The starting design is a 66-residue minibinder modelled against an IS256 family transposase from Campylobacterales, possibly a single domain of that protein. Every structure and binding effect described here comes from computation, not measurement.

Target sequence: MYGYQLSEQTISNITEAIMEKAKEWQSRPLEAIYPIIFMDATVLKIKVDRVVKNIAAYIMLGITIDGKKEILGIWIGENETSKYWLTLLNELKNRGVEDVLIFAIDGLNGFNQAIEAVYPKAEIQRCIVHQIRSSLRYVSWKDRKAVANDLKTVYCASTEEDAQTALVEFDESWGKKYPHITQSWTNNWNQLATFFKYPKSVQTLIYTTNPIESLNSSIKRRTKSKGSFPTIDSAFKMLYLATQEAQEKWNRNGVRNWSEIYPQLCIFFSEVMEKYTK

Starting binder: MDEKLFDRLLNSRRFRRKLRDVLYKYLQTGDPELEFDPSDFLGDDDVKNVKLTEEQLIELFKFLLR

Predicted complex (target, then binder):
Amino acid sequence: MYGYQLSEQTISNITEAIMEKAKEWQSRPLEAIYPIIFMDATVLKIKVDRVVKNIAAYIMLGITIDGKKEILGIWIGENETSKYWLTLLNELKNRGVEDVLIFAIDGLNGFNQAIEAVYPKAEIQRCIVHQIRSSLRYVSWKDRKAVANDLKTVYCASTEEDAQTALVEFDESWGKKYPHITQSWTNNWNQLATFFKYPKSVQTLIYTTNPIESLNSSIKRRTKSKGSFPTIDSAFKMLYLATQEAQEKWNRNGVRNWSEIYPQLCIFFSEVMEKYTK
Amino acid sequence: MDEKLFDRLLNSRRFRRKLRDVLYKYLQTGDPELEFDPSDFLGDDDVKNVKLTEEQLIELFKFLLR
Repeated sequence: MYGYQLSEQTISNITEAIMEKAKEWQSRPLEAIYPIIFMDATVLKIKVDRVVKNIAAYIMLGITIDGKKEILGIWIGENETSKYWLTLLNELKNRGVEDVLIFAIDGLNGFNQAIEAVYPKAEIQRCIVHQIRSSLRYVSWKDRKAVANDLKTVYCASTEEDAQTALVEFDESWGKKYPHITQSWTNNWNQLATFFKYPKSVQTLIYTTNPIESLNSSIKRRTKSKGSFPTIDSAFKMLYLATQEAQEKWNRNGVRNWSEIYPQLCIFFSEVMEKYTK
Repeated sequence: MDEKLFDRLLNSRRFRRKLRDVLYKYLQTGDPELEFDPSDFLGDDDVKNVKLTEEQLIELFKFLLR
């Protein structure tokens, strides 16, 4: 017995049920506040009009006031204009999200302006976790541990000034072999260094929280060497299933040290947090 | 198929994981062929040739997705 041959009607019924659940989940009510929202992109190969295209999929993760990790939505984009980002953020608002303290995101064209329009009290932080991963992507296997340890001296520095000194030292050690790392950190410094103003426990949260890495590994494992998705809808369904599997696992592992971090967030962002504290 | 055996499949974490893997394969390739033997997940060597009807298979996937 090698398996079951599904009828077209059975496949249609199963596929519709997945899509119905995914749409319901994608539009579900959310919490009124997320202290931190992360968003990361992954590129998928998707057949559109008989042509395989590289299409970005955006996955948004929020940290709740209880320190739980929650995937807020999945967006597959082809035309990421400022209007696209406004639509995405207005969807969050319509789903009940009134406040966000920090958006930890990549530098996407038009996204900062959209955040400023929809969540004007939110701070915008370039995602440190993604910057670290991107820096190490093309580092040779022999050097990766040493480069990672030296790079840590930059983002774990006590002050922004110490971080700038550490970046100069990093460049002296690795700049000839891996010039792209120093160039990227220098070019994006103003967006990367904003977290140094926060209390240390909040800084640590920003550069150590990597739940998207686990999800990206799961997605890559399922899509590696498989070619392309036949449609955008099938890619969306697969991402939905992968995120539900990941979120089940995350329920066991809330944010480390949340009992220390949350009071410091309340103090630092007291104007916003006053209406959510009793 | 026996109601008791069906309920045992529904409660198996290994079987639910297999169903997810089947969905992943279908969504990526469009291949409708399912590659599994339900008796492998029942934990009883005397249970052989377990067959699912199309209706039972749909119910299993609906349960997985609820």

The binder's second helix lays Leu23, Tyr24, Leu27 and Gln28 against a surface that includes target Phe229, Met238 and Leu241. The following loop runs beside the target's N-terminal segment around Tyr4, and the fourth helix rests on target Thr10, Ile14 and Ile18. Each round alters the baseline, the best design so far, and is compared with it. Changes always name binder residues.

Round 1. What does Tyr24→Met do in the second helix?

Result: The design is predicted to bind more tightly and becomes the baseline. Tyr24 packs against target Arg222, Met238 and Leu241, hydrogen-bonding to Glu245 and the Leu241 backbone. Methionine gives up those bonds but keeps the packing and also reaches target Ala242. A flexible, nonpolar side chain may fit this hollow better than a rigid ring.

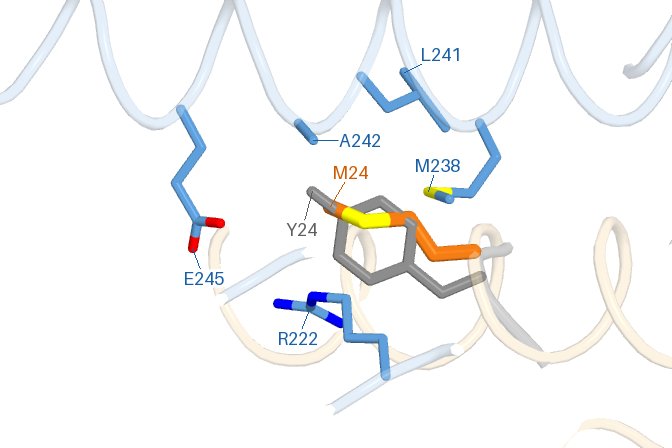
Tyr24→Met near target Met238, Leu241 and Ala242, with the old side chain gray, the new one orange and target residues blue. Here and below, any dashes link polar atoms that lie close in one sampled model; the text goes by what most predictions agree on, which may be fewer bonds.

Round 2. How does Arg17→Ser + Pro32→Lys + Glu59→Met fare?

Result: The calculation favors it, and all three changes join Met24 in the baseline. Ser17 hydrogen-bonds to target Glu245, which arginine only grazed. Lys32 lies against target Ser7, Glu8 and Ile11, where proline made light contact. Position 59 stays off the interface. Elsewhere, binder Arg16 gains a salt bridge to target Glu248, and binder Tyr26 a hydrogen bond to target Glu8. No single change can be credited.

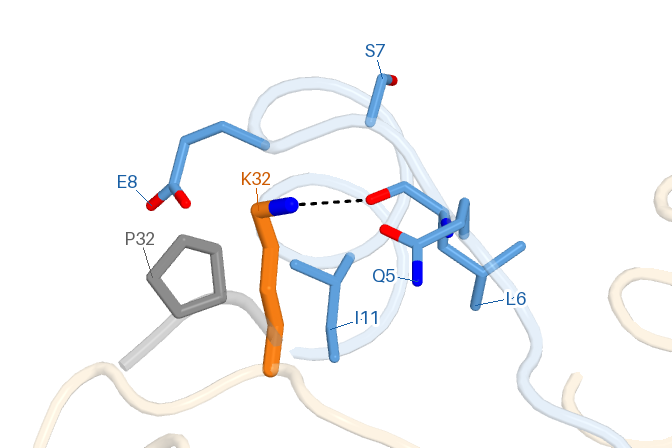
Pro32→Lys beside target Ser7, Glu8 and Ile11.

Round 3. What follows from Tyr26→His + Glu33→Thr + Leu65→Ile?

Result: Predicted binding is much weaker. His26 still touches target Ile11 but loses tyrosine's bond to Glu8 and its packing on Thr15. Loop residue Thr33 only brushes the target, while Ile65 keeps target Ile18 and adds Ala17. The smaller ring at 26 is a plausible culprit, though this round cannot isolate it.

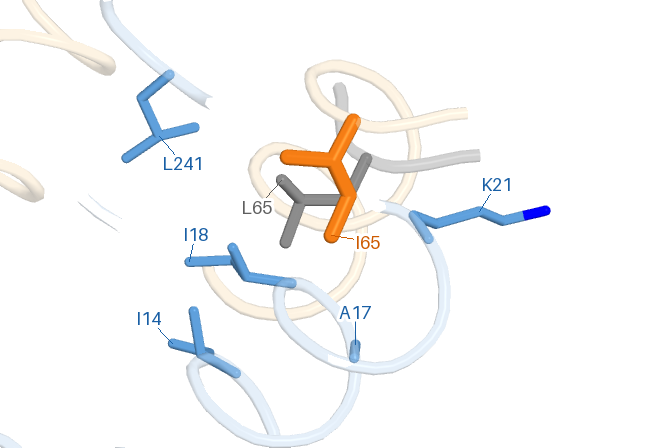
Leu65→Ile near target Ile14, Ala17 and Ile18.

Round 4. Where does Met24→Tyr + Asp31→Glu + Asp44→Pro lead?

Result: This combination is strongly disfavored by the calculation. Tyrosine regains its bond to target Glu245 but loses Ala242, and binder Ser17 no longer bonds to Glu245. Loop positions 31 and 44 have no lasting target contact before or after, although they could affect the binder's shape.

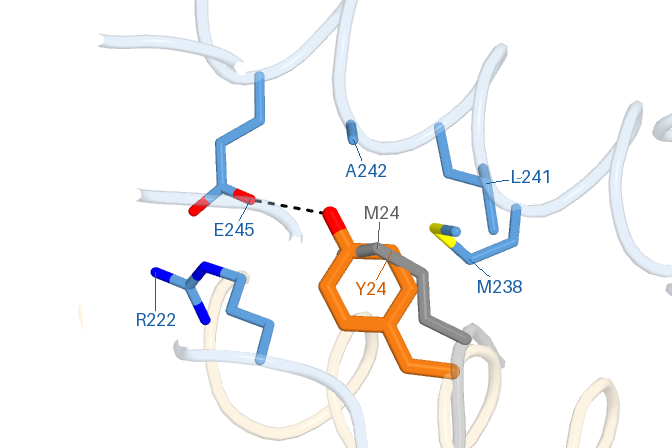
Met24→Tyr among target Arg222, Met238, Leu241, Ala242 and Glu245.

Round 5. What happens with Arg13→Glu + Gln28→Glu + Phe36→Tyr?

Result: The design is predicted to bind far more weakly, and it cannot be placed reliably on the target. In the baseline, Arg13 lies against target Arg252, Phe36 packs on target Tyr4, and Gln28 hydrogen-bonds to the target backbone at Thr223 and Gly227. Glutamate lacks glutamine's hydrogen-bond donor, which might matter, but the uncertain pose leaves the cause open.

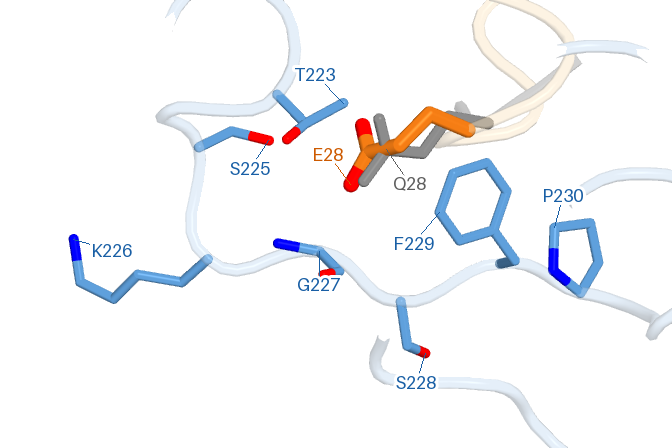
Gln28→Glu near target Thr223, Lys226, Gly227 and Phe229.

Round 6. What is the effect of Met24→Tyr alone?

Result: Much weaker binding is predicted. Tyrosine again trades contact with target Ala242 for a bond to Glu245, and binder Leu23 loses target Ile14. This change is enough for a large loss without its round 4 companions, suggesting that fit matters more here than an added polar bond.

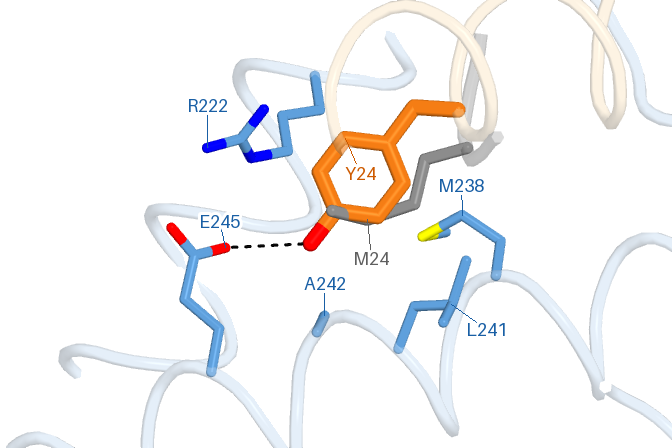
Met24→Tyr with target Met238, Ala242 and Glu245.

Round 7. How does the calculation rate Met24→Phe + Tyr26→His + Leu57→Val?

Result: It disfavors them heavily. Phe24 touches the same target residues as methionine, and Val57, in the fourth helix, retains target Tyr4 and Leu6. His26 again loses target Glu8 and Thr15, so phenylalanine cannot be judged separately.

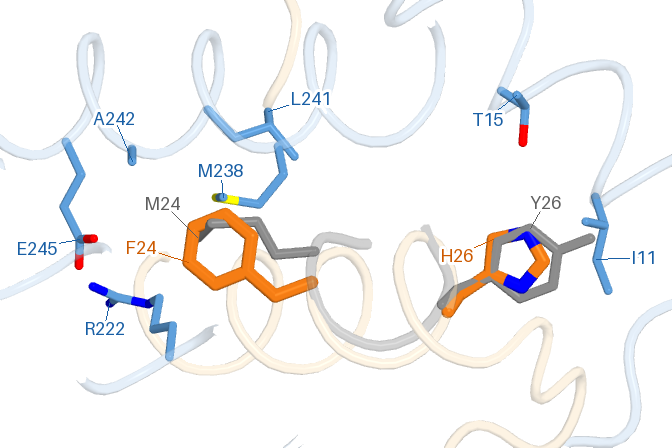
Met24→Phe and Tyr26→His with target Ile11, Thr15, Met238 and Leu241.

Round 8. What comes of Arg20→Lys + Asp21→Thr + Asp37→Ala?

Result: Predicted binding weakens sharply. Lys20 keeps the salt bridge to target Glu248 but loses arginine's packing on Glu245. Neutral Thr21 gives up the bridge to target Arg222, while Ala37 still touches target Tyr2. Binder Arg16 also loses its bridge to target Glu248, so reduced charge pairing along the second helix may contribute.

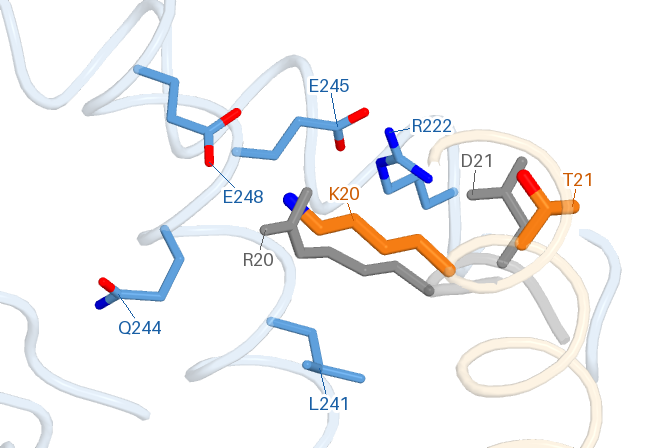
Arg20→Lys and Asp21→Thr near target Arg222, Glu245 and Glu248.

Round 9. What does Gln28→Tyr do at the far end of the second helix?

Result: The variant is predicted to bind more weakly. Tyrosine packs on target Thr223, Gly227, Ser228 and Phe229 and keeps a bond to the Gly227 backbone. It loses the Thr223 backbone bond and contact with Lys226. Glutamine's slender amide seems better suited to this target loop.

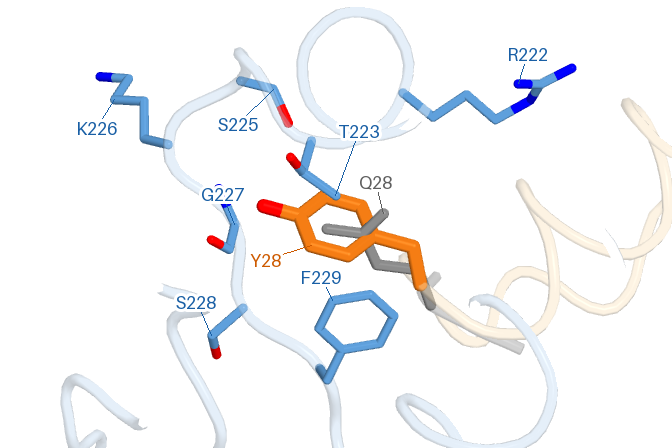
Gln28→Tyr beside target Thr223, Gly227, Ser228 and Phe229.

Round 10. How does Tyr26→His fare by itself?

Result: The calculation strongly disfavors it. Histidine holds only target Ile11, losing Glu8 and Thr15, and neighboring binder Leu27 loses target Thr15 and Ser234. Tyrosine probably supplies both the reach for a hydrogen bond and a broad packing face. This change could account for much of the loss in rounds 3 and 7.

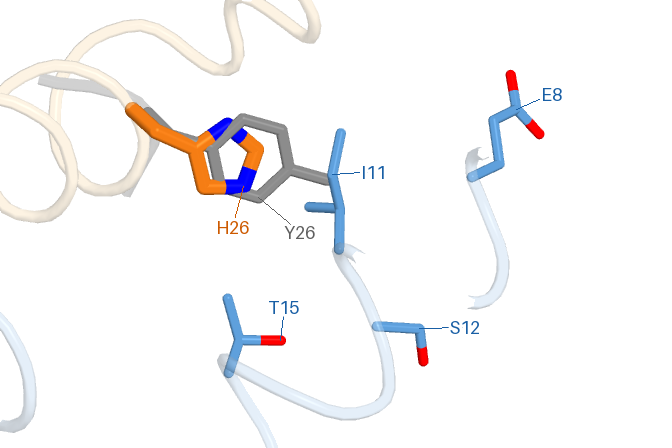
Tyr26→His near target Glu8, Ile11 and Thr15.

Round 11. What about Arg20→Lys + Tyr26→Met + Val50→Trp?

Result: This design is expected to bind much more weakly. Lys20 again keeps target Glu248 but not Glu245. Met26 merely skims target Ile14 and Thr15 and has no hydroxyl to offer Glu8. Loop residue Trp50 goes beyond valine's light contacts, packing on target Tyr2 and bonding to Tyr4, but any benefit appears to be outweighed.

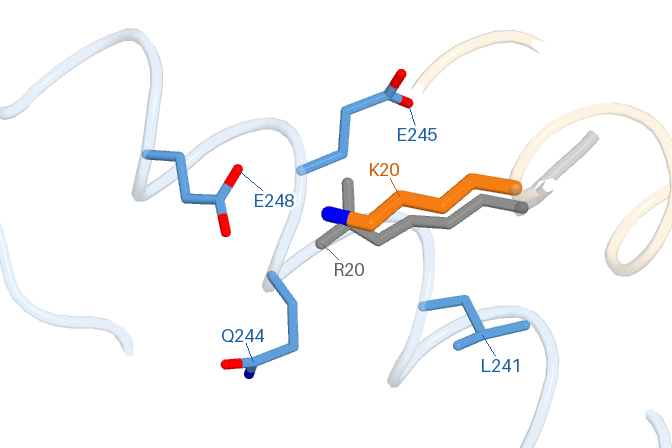
Arg20→Lys near target Glu245 and Glu248.

Round 12. What is predicted for Arg13→Glu + Glu35→Ile + Leu57→Val?

Result: Binding is computed to be far weaker. Glu13 turns a like-charge pairing with target Arg252 into a salt bridge, Ile35 keeps target Met1, and Val57 keeps target Tyr4 and Leu6. These contacts do not explain the drop. Elsewhere, binder Gln28 loses its bond to target Gly227, and binder Leu34 its packing on target Tyr4.

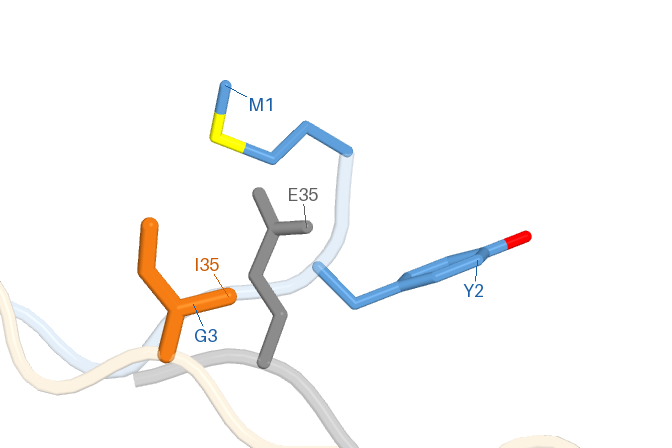
Glu35→Ile beside target Met1, Tyr2 and Gly3.

Round 13. How does Ser17→Gly + Val22→Ile + Pro38→Glu compare?

Result: It is disfavored by the calculation. Gly17 loses the hydrogen bond to target Glu245, and glycine tends to loosen helices. Glu38, in the third helix, loses proline's packing on target Tyr2. Position 22 makes no lasting target contact either way. Either loss could contribute.

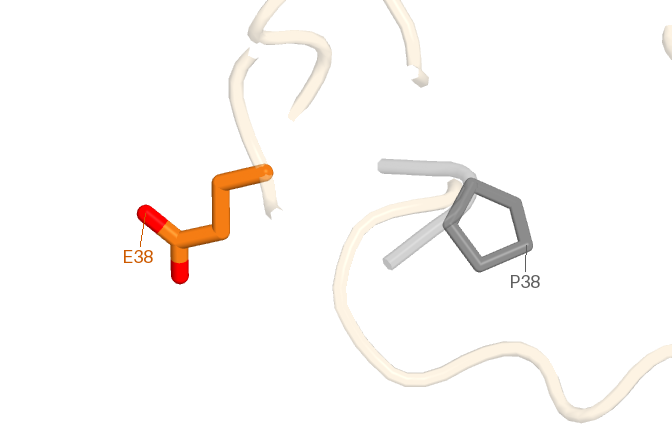
Pro38→Glu, with the old binder laid onto the new pose and no target residue close enough to draw.

Round 14. What does the loop change Asn49→Ile do?

Result: Predicted binding is about the same, and the baseline stays. Asparagine only grazes target Tyr2, whereas Ile49 bonds to it through its own backbone. Binder Lys51 also gains contacts with target Gly3 and Tyr4, yet these additions bring no clear advantage.

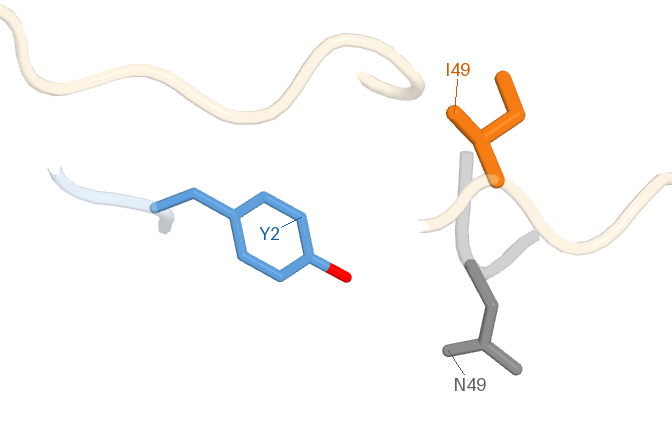
Asn49→Ile beside target Tyr2.

Round 15. What happens with Arg13→Pro in the second helix?

Result: The calculation is essentially indifferent, so Arg13 is kept. Proline removes both the packing on target Arg252 and the closeness of two positive charges. These effects may cancel, or both may be minor.

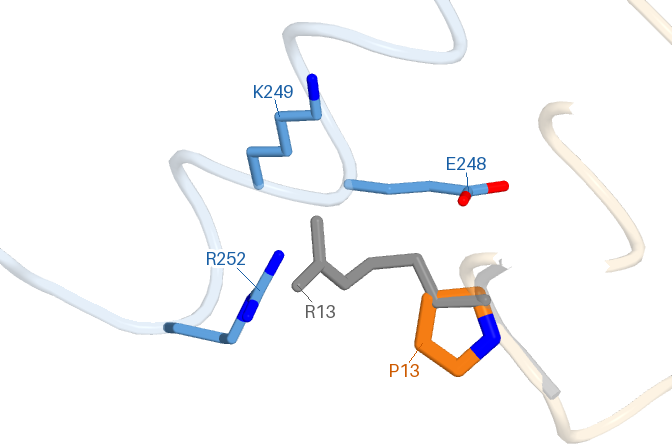
Arg13→Pro near target Glu248, Lys249 and Arg252.

Round 16. How does Asp21→Glu turn out?

Result: Little difference in binding is predicted, and Asp21 remains. Aspartate forms a salt bridge with target Arg222 but also sits near the like-charged Glu245. The longer glutamate only brushes Arg222 and loses both interactions, suggesting that the bridge is dispensable.

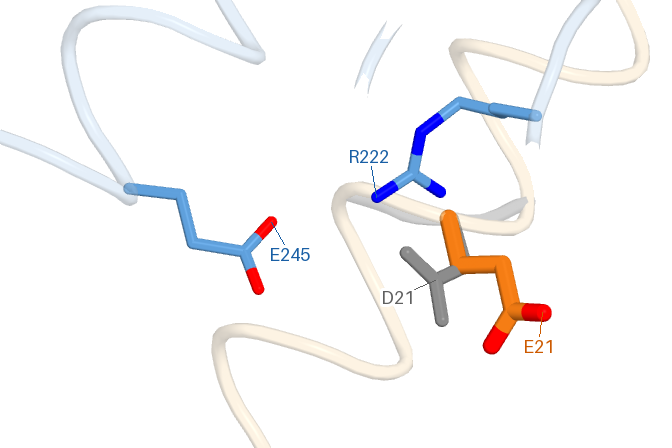
Asp21→Glu with target Arg222 and Glu245.

Round 17. What follows from Asp21→Glu + Leu27→Ile + Glu54→Met?

Result: Much weaker binding is predicted. Glu21 behaves as before, and Met54 keeps glutamate's contact with target Leu6. Ile27 retains target Ser234 and Lys237 but loses Thr15, Met238 and its backbone bond to Ser234. Since Asp21→Glu alone is neutral, isoleucine's branching close to the backbone is a likely cause, though Met54 is not excluded.

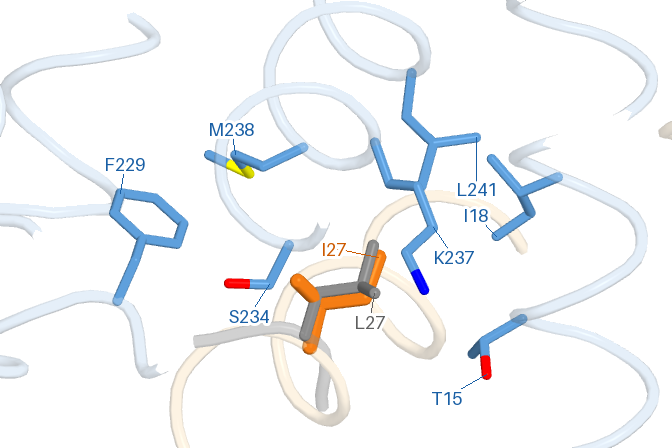
Leu27→Ile among target Thr15, Ser234, Lys237 and Met238.

The best design overall comes from round 2 and carries Arg17→Ser + Tyr24→Met + Pro32→Lys + Glu59→Met. It is predicted to bind much more tightly than the start, with a confidently modelled interface.

Final binder: MDEKLFDRLLNSRRFRSKLRDVLMKYLQTGDKELEFDPSDFLGDDDVKNVKLTEEQLIMLFKFLLR

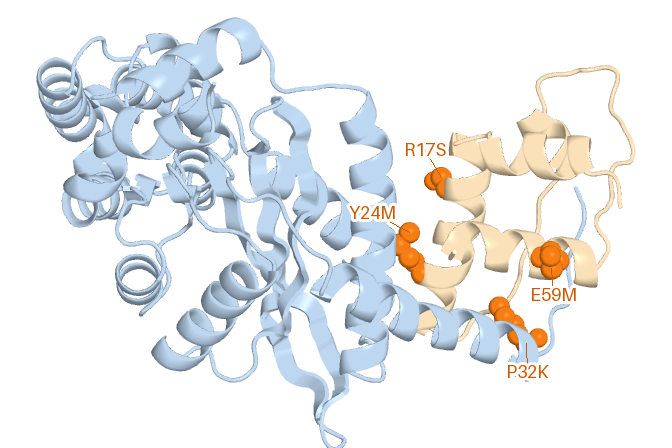
The final complex, with the target pale blue, the binder pale orange and side chains that differ from the start as orange spheres.

Against this target, the predictions favor an interface centered on the binder's second helix. Single changes support flexible, nonpolar methionine at 24 against target Met238, Leu241 and Ala242; tyrosine at 26, spanning target Glu8, Ile11 and Thr15; and glutamine at 28, bonding to the target backbone at Thr223 and Gly227. Combined changes give less certain support to Leu27 against target Met238, Ser17 and Arg20 near target Glu245 and Glu248, and Lys32 beside target Glu8. The favored design also pairs the backbone of binder Leu34 and Phe36 with target Tyr4 and Tyr2, and rests binder Ile58, Phe61 and Leu65 on target Thr10, Ile14 and Ile18.

Binder positions 13, 21 and 49 each tolerate a substitution with no clear predicted effect. The predictions argue against tyrosine at 24 or 28, histidine at 26, and giving up close packing in the second helix for an extra polar bond.